# Computational notebook: a minibinder against a Pseudomonas transcriptional regulator

The target is a transcriptional regulator from Pseudomonas; the sequence used here may be only one domain of it.

Target sequence: MQITLKNANELGALVRLARKAQNIRQDDAAGSIGVSENFLGKVERGSESVQWGKLFQVLDGLGLRLIVDLPDEVESLPGAHDA

The site has two parts. Target residues M1 to K6 form a loop segment offering greasy side chains (M1, I3, L5), exposed backbone at T4 and a positive charge at K6. Target residues N9 to K20 lie in helices and present A13, L14 and L17 as a nonpolar surface, with E10 negative and R16 and K20 positive.

The binder is an 83-residue minibinder, and its starting sequence is the first baseline.

Starting binder: SPPESETTTVEAGGKTIIITVTKTTITVTVFDGDTEIATVTIPRDDDYDHLDDVLAFLLKYLPPNDALEVARYFMEIARRVRQ

In silico complex, binder last:
Amino acid sequence: MQITLKNANELGALVRLARKAQNIRQDDAAGSIGVSENFLGKVERGSESVQWGKLFQVLDGLGLRLIVDLPDEVESLPGAHDA
Amino acid sequence: SPPESETTTVEAGGKTIIITVTKTTITVTVFDGDTEIATVTIPRDDDYDHLDDVLAFLLKYLPPNDALEVARYFMEIARRVRQ
Repeated sequence: MQITLKNANELGALVRLARKAQNIRQDDAAGSIGVSENFLGKVERGSESVQWGKLFQVLDGLGLRLIVDLPDEVESLPGAHDA
Repeated sequence: SPPESETTTVEAGGKTIIITVTKTTITVTVFDGDTEIATVTIPRDDDYDHLDDVLAFLLKYLPPNDALEVARYFMEIARRVRQ
């Protein structure tokens, strides 16, 4: 399922929901992902001051996909439809 | 002074949702018309806003973006009813 987000707090709630839905303890998830439990806790609480590299590790490790809906101006660029 | 409790009623996804937040509890009730079809009461601990728990419940009854819309109303009243 896809959800349109407005802020870090909403992303953090979805990270925690995804982890709990997979029945994974926070410390076990952090260890498996390769981040500290404190860092995963910051992500889950919606902290706006987290390292992006580690944030993407968390998302990937829990199976969350980020999809960027590009503005129409990008779709109008030469070659946008050449796939 | 901050209120001891607050209640909001939200129409979303063809359902009526009533959310009551007190210093110690969150109660979310889903109505289909006049019929209560589901309810949950979540304890309010110090560390978490429980947005993930509220979302997990609402996602059982509402389309994803409607569930997130309702959860935003929860966050608004939760900010006013401090623990």

Two binder helices and the loop before the first make the contacts. In the loop, Y48 lies against target R16 and D49 hydrogen-bonds to target N9. In helix 1, L51, D52, D53 and A56 face target A13, R16, L17 and K20. In helix 2, P64, N65, L68 and R72 cover the target's first residues and E10.

Everything here, structures and changes in binding alike, is computed; no experiment has confirmed it.

## 1. D53E

The substitution is D53E, in binder helix 1. D53 forms a salt bridge with target K20, and glutamate keeps the negative charge on a longer side chain.

Predicted affinity is essentially unchanged, and the baseline stays as it is. In the mutant, E53 holds no steady contact with the target. The salt bridge to K20 therefore seems to add little by itself, perhaps because it sits at the edge of a site with other charged pairs.

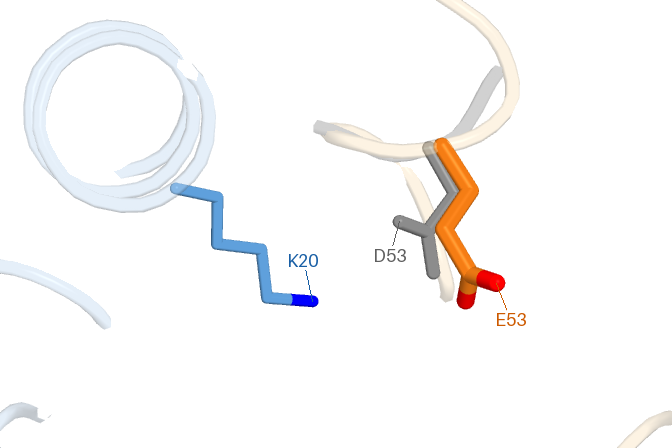
D53E in close-up, with target residue K20. In every panel, a dashed line is a polar contact in that particular model; the discussion ignores those that don't recur across predictions.

## 2. D53Y

The same binder position now receives tyrosine. D53Y replaces a small, charged side chain that pairs with target K20 by a large, aromatic, neutral one.

Predicted affinity falls, so D53 remains in the baseline. The model does not place the mutant reliably, and Y53's contacts cannot be read. A likely reason is that tyrosine brings bulk without the negative charge that suits a lysine.

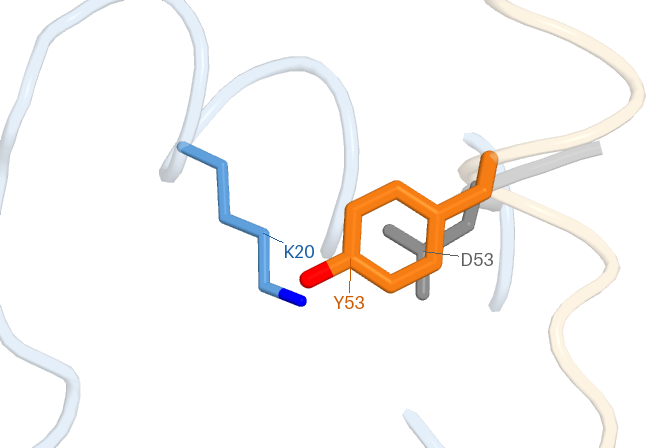
D53Y in close-up, with target residue K20.

## 3. D52Y

D52 is one helix 1 residue earlier and more deeply engaged. It packs on target A13, R16 and L17 and forms salt bridges with both R16 and K20. The substitution D52Y exchanges it for a neutral aromatic.

The mutant loses predicted affinity and is not carried forward. Its placement is too uncertain to list new contacts. The probable cost is the negative charge between two positive target residues, with tyrosine's size a possible second problem.

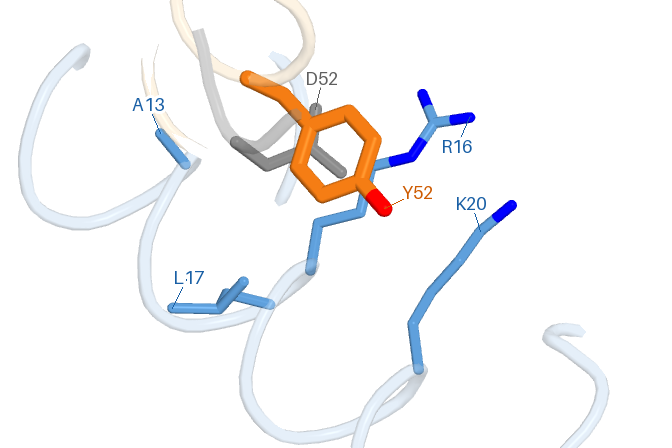
D52Y in close-up, with target residues A13, R16, L17 and K20.

## 4. L55Q

L55, also in helix 1, makes only marginal contact with target A13, L14 and L17. L55Q puts a polar amide where a greasy side chain was.

Predicted affinity falls, and the baseline keeps L55. No dependable pose is available for the mutant. The likeliest explanation is polarity: glutamine is a poorer neighbor than leucine for a nonpolar patch.

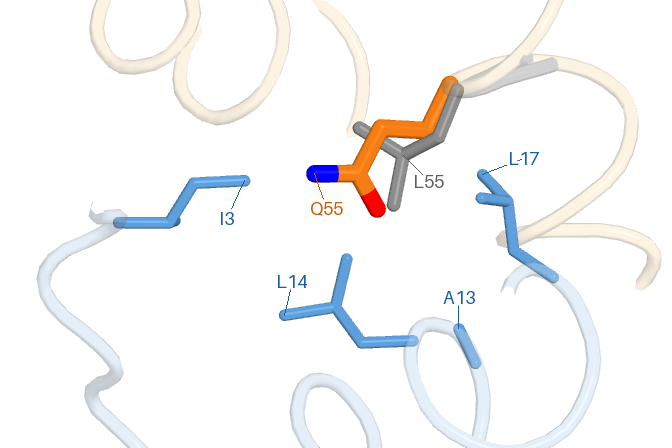
L55Q in close-up, the mutant laid onto the earlier design's pose, with target residues I3, A13, L14 and L17.

## 5. R72H

R72 lies in binder helix 2. It packs on target K6 and E10 and forms a salt bridge with E10, although its positive charge also sits close to that of K6. The substitution R72H gives a shorter, ring-shaped side chain that is usually only weakly charged.

With histidine, predicted affinity falls, and R72 stays. The mutant's pose is not settled enough to interpret. Losing a full positive charge opposite E10 is the probable cost, apparently outweighing any relief near K6.

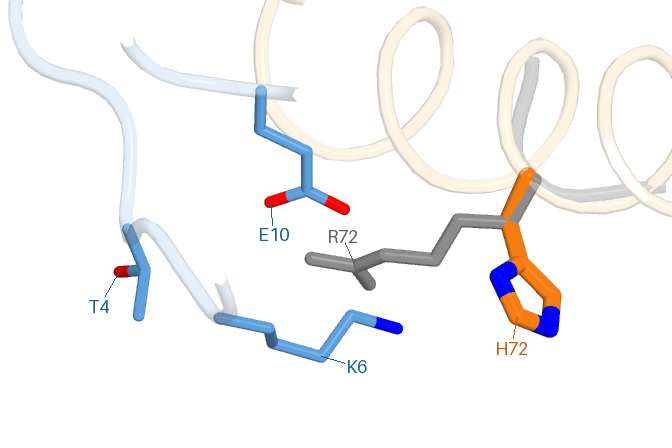
R72H in close-up, with target residues T4, K6 and E10.

## 6. D49Q

D49, in the loop before helix 1, hydrogen-bonds to target N9. D49Q swaps its acid for a longer, neutral amide that can still hydrogen-bond.

No real change in predicted affinity follows, and the baseline keeps D49. Where Q49 goes is unclear in the model. The result suggests that a negative charge is not essential here, but whether the bond to N9 survives cannot be said.

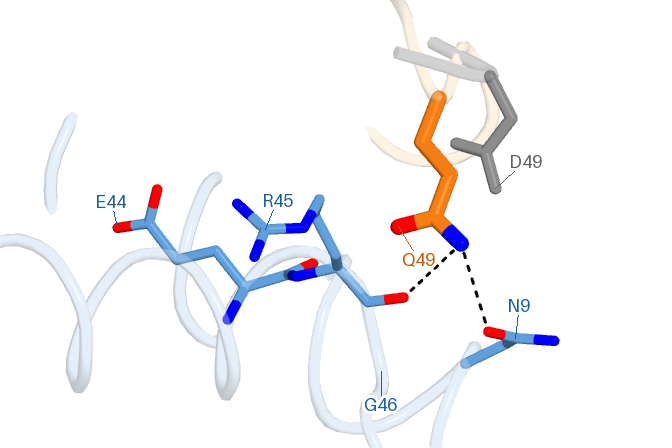
D49Q in close-up, with target residues N9, E44, R45 and G46.

## 7. P64V

P64, in binder helix 2, packs on target M1 and I3. The substitution P64V keeps a nonpolar side chain but changes its shape and removes proline's ring.

Predicted affinity falls, leaving the baseline as before. The mutant has no well-defined pose, and the contacts do not explain the loss: valine is as greasy as the site would seem to ask.

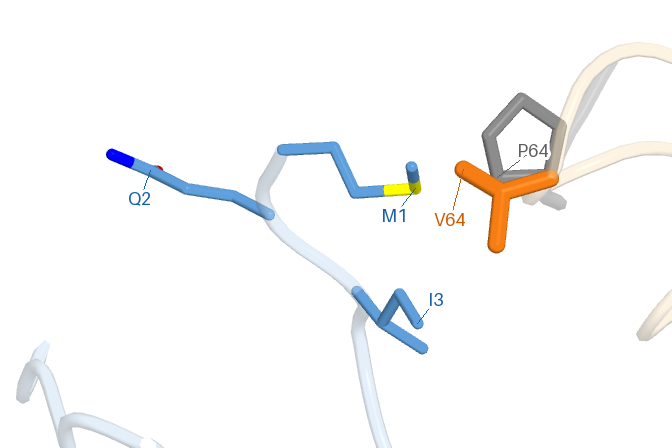
P64V in close-up, with target residues M1, Q2 and I3.

## 8. D52E

Back in helix 1, D52E retains the negative charge that pairs with target R16 and K20, on a side chain one carbon longer. The original aspartate also packs on target A13, R16 and L17.

Even so, predicted affinity falls, and D52 is retained. The mutant's arrangement cannot be trusted in detail. Since the charge is kept, the added length is the likely difficulty: the position seems to want a compact acid, not just any acid.

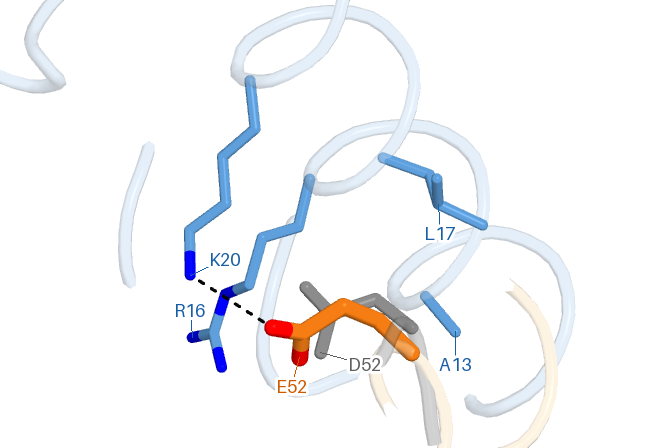
D52E in close-up, with target residues A13, R16, L17 and K20.

## 9. D52I

D52I tests a greasy, branched side chain at the same position, beside target A13 and L17 but also between R16 and K20, which D52 engages through salt bridges.

The mutant shows a fall in predicted affinity, and the baseline does not move. Its contacts are unresolved. Isoleucine might suit A13 and L17, but it cannot answer the positive charges, which is probably what costs it.

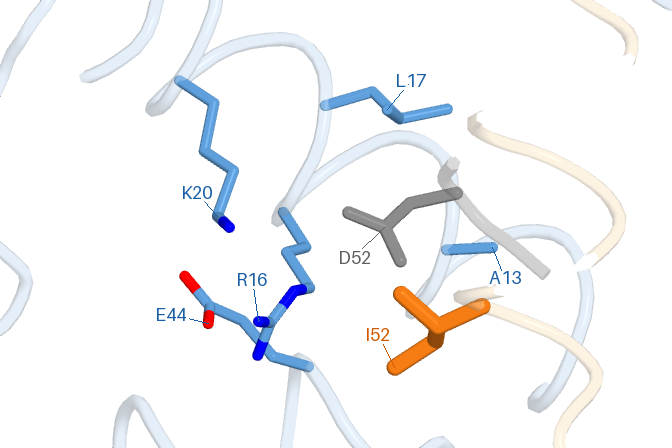
D52I in close-up, with target residues A13, R16, L17, K20 and E44.

## 10. R72Y

In helix 2, R72Y replaces the arginine that packs on target K6 and E10 and pairs with E10's charge. Tyrosine is large enough to pack, and neutral.

Predicted affinity falls, and arginine stays in the baseline. The model offers no firm view of Y72. As with histidine, the missing full positive charge opposite E10 is the simplest explanation.

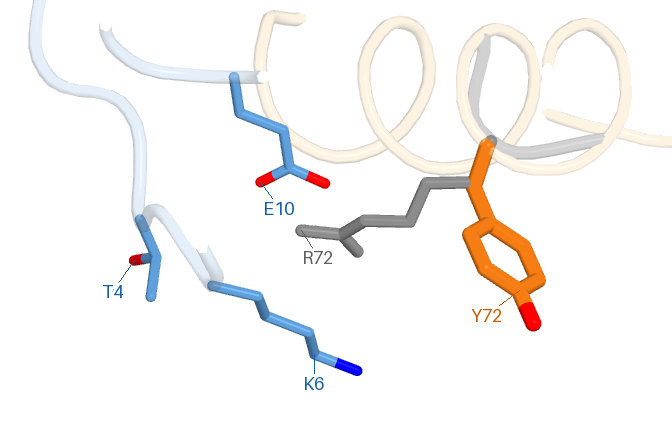
R72Y in close-up, the mutant laid onto the earlier design's pose, with target residues T4, K6 and E10.

## 11. L68N

L68 sits in the middle of helix 2's contact face, packing on target I3, L5 and E10. The substitution L68N introduces a shorter, polar side chain.

Predicted affinity falls; L68 is kept. The mutant's pose is uncertain, but the chemistry is suggestive: asparagine offers less greasy surface to I3 and L5.

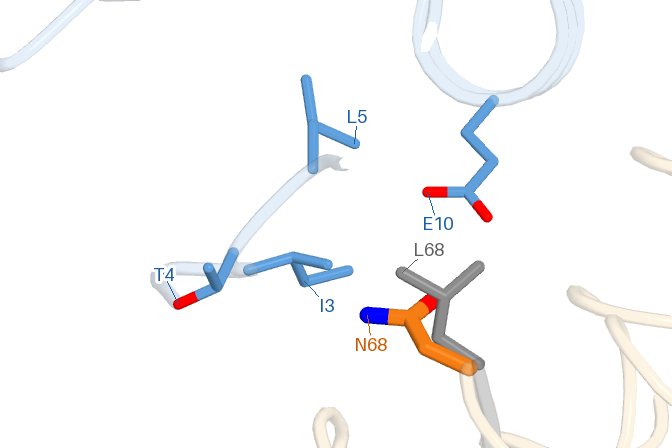
L68N in close-up, the mutant laid onto the earlier design's pose, with target residues I3, T4, L5 and E10.

## 12. P64G

P64G removes the side chain that packs on target M1 and I3, leaving only a hydrogen.

Predicted affinity rises, and the mutant becomes the new baseline, with G64. The contacts do not explain this, because G64 has only slight contact with M1 and I3. One possibility is that removing bulk lets the surroundings settle better, but the model does not show that directly.

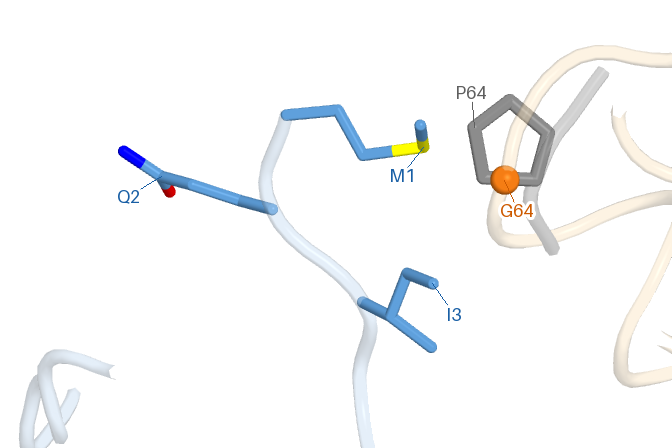
P64G in close-up, with target residues M1, Q2 and I3.

## 13. D52V

On the G64 baseline, D52V places a small, branched, nonpolar side chain where D52 packs on target A13, R16 and L17 and bridges to R16 and K20.

Predicted affinity falls sharply, and D52 stays. No reliable contacts can be given for V52. Valine is not bulky, so the loss of negative charge beside R16 and K20 is the more likely cause.

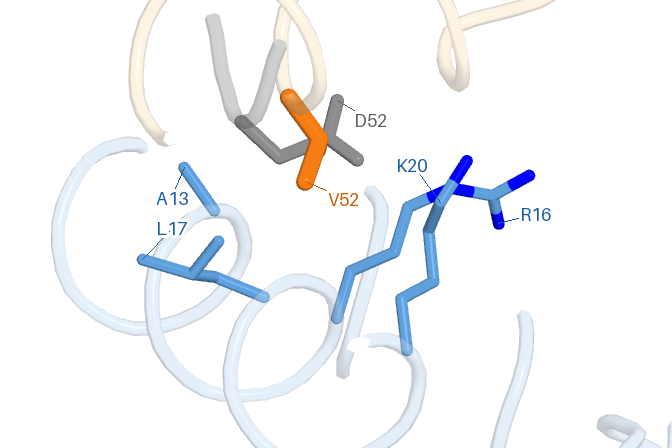
D52V in close-up, with target residues A13, R16, L17 and K20.

## 14. N65R

N65, next to G64 in helix 2, uses its side chain to hydrogen-bond to the backbone of target T4. N65R brings a much longer, positively charged side chain.

The result is a sharp fall in predicted affinity, and the baseline is unchanged. The mutant's pose is not dependable. Arginine can also hydrogen-bond, so its size or charge is the probable problem in a spot that asparagine fits.

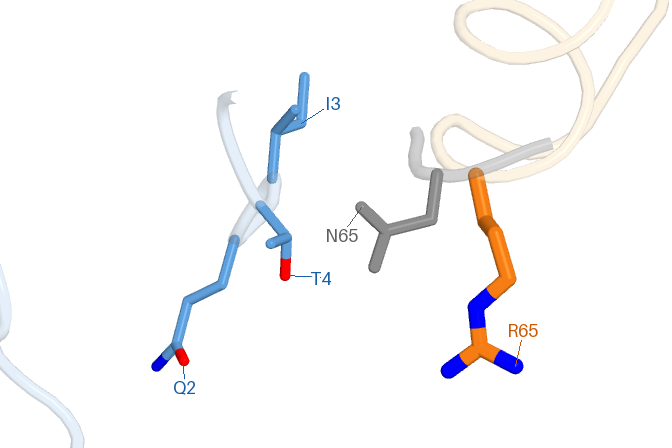
N65R in close-up, with target residues Q2, I3 and T4.

## 15. Y48D

Y48, in the loop before helix 1, packs on target R16 and hydrogen-bonds to it. Y48D trades the aromatic ring for a small negative charge.

Predicted affinity rises, and the baseline now carries D48 along with G64. D48 forms a salt bridge with R16, and elsewhere L68 gains packing on target L5. Opposite charge facing R16 is the likely benefit, though the change at L68 may contribute.

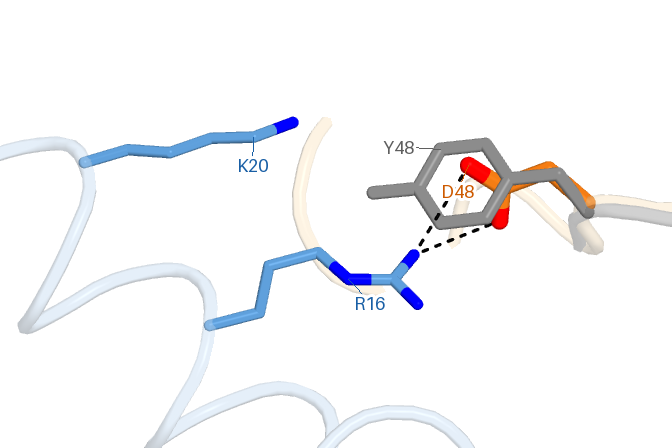
Y48D in close-up, with target residues R16 and K20.

## 16. A56Q

A56, in helix 1, packs on target L17. The substitution A56Q adds a longer, polar side chain at that point.

Predicted affinity falls, and A56 remains. Q56 still packs on L17, so a lost contact is not the reason. More plausibly, the small alanine fits closely against a greasy residue, while glutamine adds bulk and polarity there.

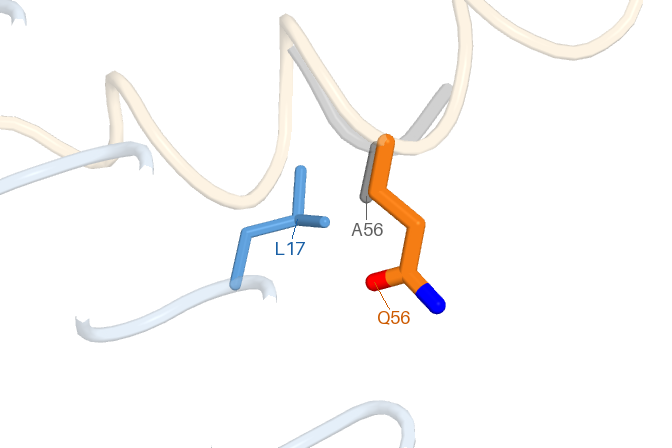
A56Q in close-up, with target residue L17.

## 17. L68M

L68 packs on target I3, L5 and E10 in the current baseline. L68M keeps the side chain nonpolar but makes it longer, unbranched and more flexible.

Predicted affinity rises sharply, and M68 joins the baseline beside D48 and G64. M68 packs on I3, E10 and L14, giving up L5 for L14. A flexible, greasy side chain reaching L14 probably accounts for at least part of the gain.

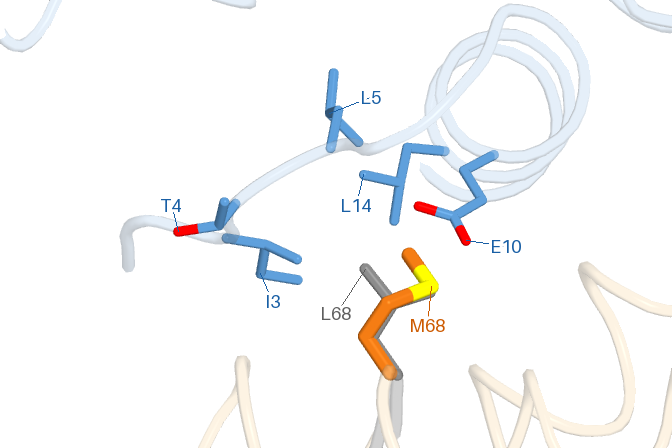
L68M in close-up, with target residues I3, T4, L5, E10 and L14.

## 18. N65S

N65S shortens the side chain that hydrogen-bonds to the backbone of target T4, while leaving it polar and neutral.

Predicted affinity falls, and N65 is retained. S65 makes only fleeting contact with target Q2, I3 and T4, and the hydrogen bond is gone. Serine is probably too short to replace it.

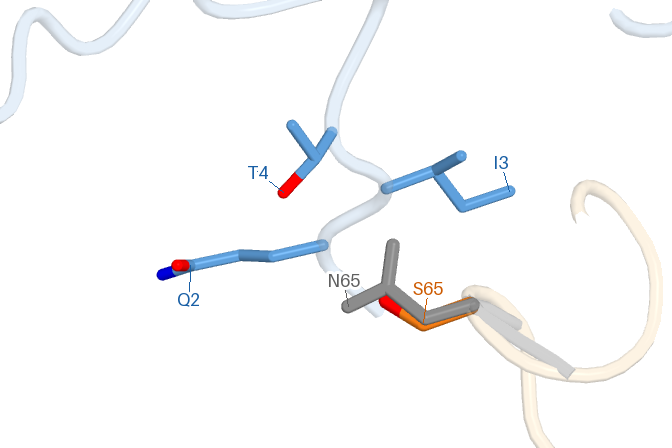
N65S in close-up, with target residues Q2, I3 and T4.

## The best design

The best design is the L68M mutant, which carries P64G, Y48D and L68M together. Its predicted affinity is far above that of the starting binder, and its modelled interface is confident.

Final binder: SPPESETTTVEAGGKTIIITVTKTTITVTVFDGDTEIATVTIPRDDDDDHLDDVLAFLLKYLPGNDAMEVARYFMEIARRVRQ

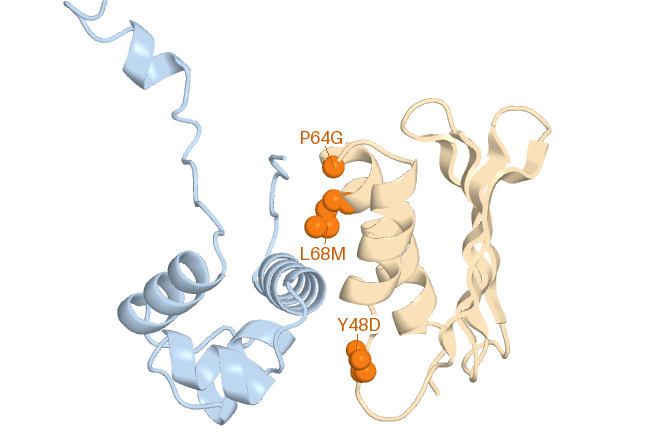
The whole final complex, target in pale blue and binder in pale orange, with the side chains that differ from the start as orange spheres.

## What this target wants from a binder

The predictions favor negative charge facing target R16 and K20. D52 is the most demanding position: tyrosine, isoleucine and valine all lose there, and so does glutamate, so a compact acid is preferred. At position 48, aspartate is predicted to serve better than tyrosine. D53 is more tolerant, accepting glutamate but not tyrosine, and D49 tolerates glutamine.

Against the target's greasy surface, the predictions favor nonpolar side chains of the right size. Position 68 does best with methionine, less well with leucine and worse with asparagine. L55 is better left greasy than made glutamine, and A56 better left small.

Two polar contacts on helix 2 also appear worth keeping. R72 pairs with target E10, and neither histidine nor tyrosine replaces it. N65 reaches the backbone of target T4, where serine seems too short and arginine unsuited.

Position 64 carries a caution. Glycine is favored over proline, and valine falls below proline, yet the contacts do not say why. More packing is not always better.

Overall, the predictions advise against neutral side chains at position 52, polar ones at 55 and 68, and the loss of full positive charge at 72.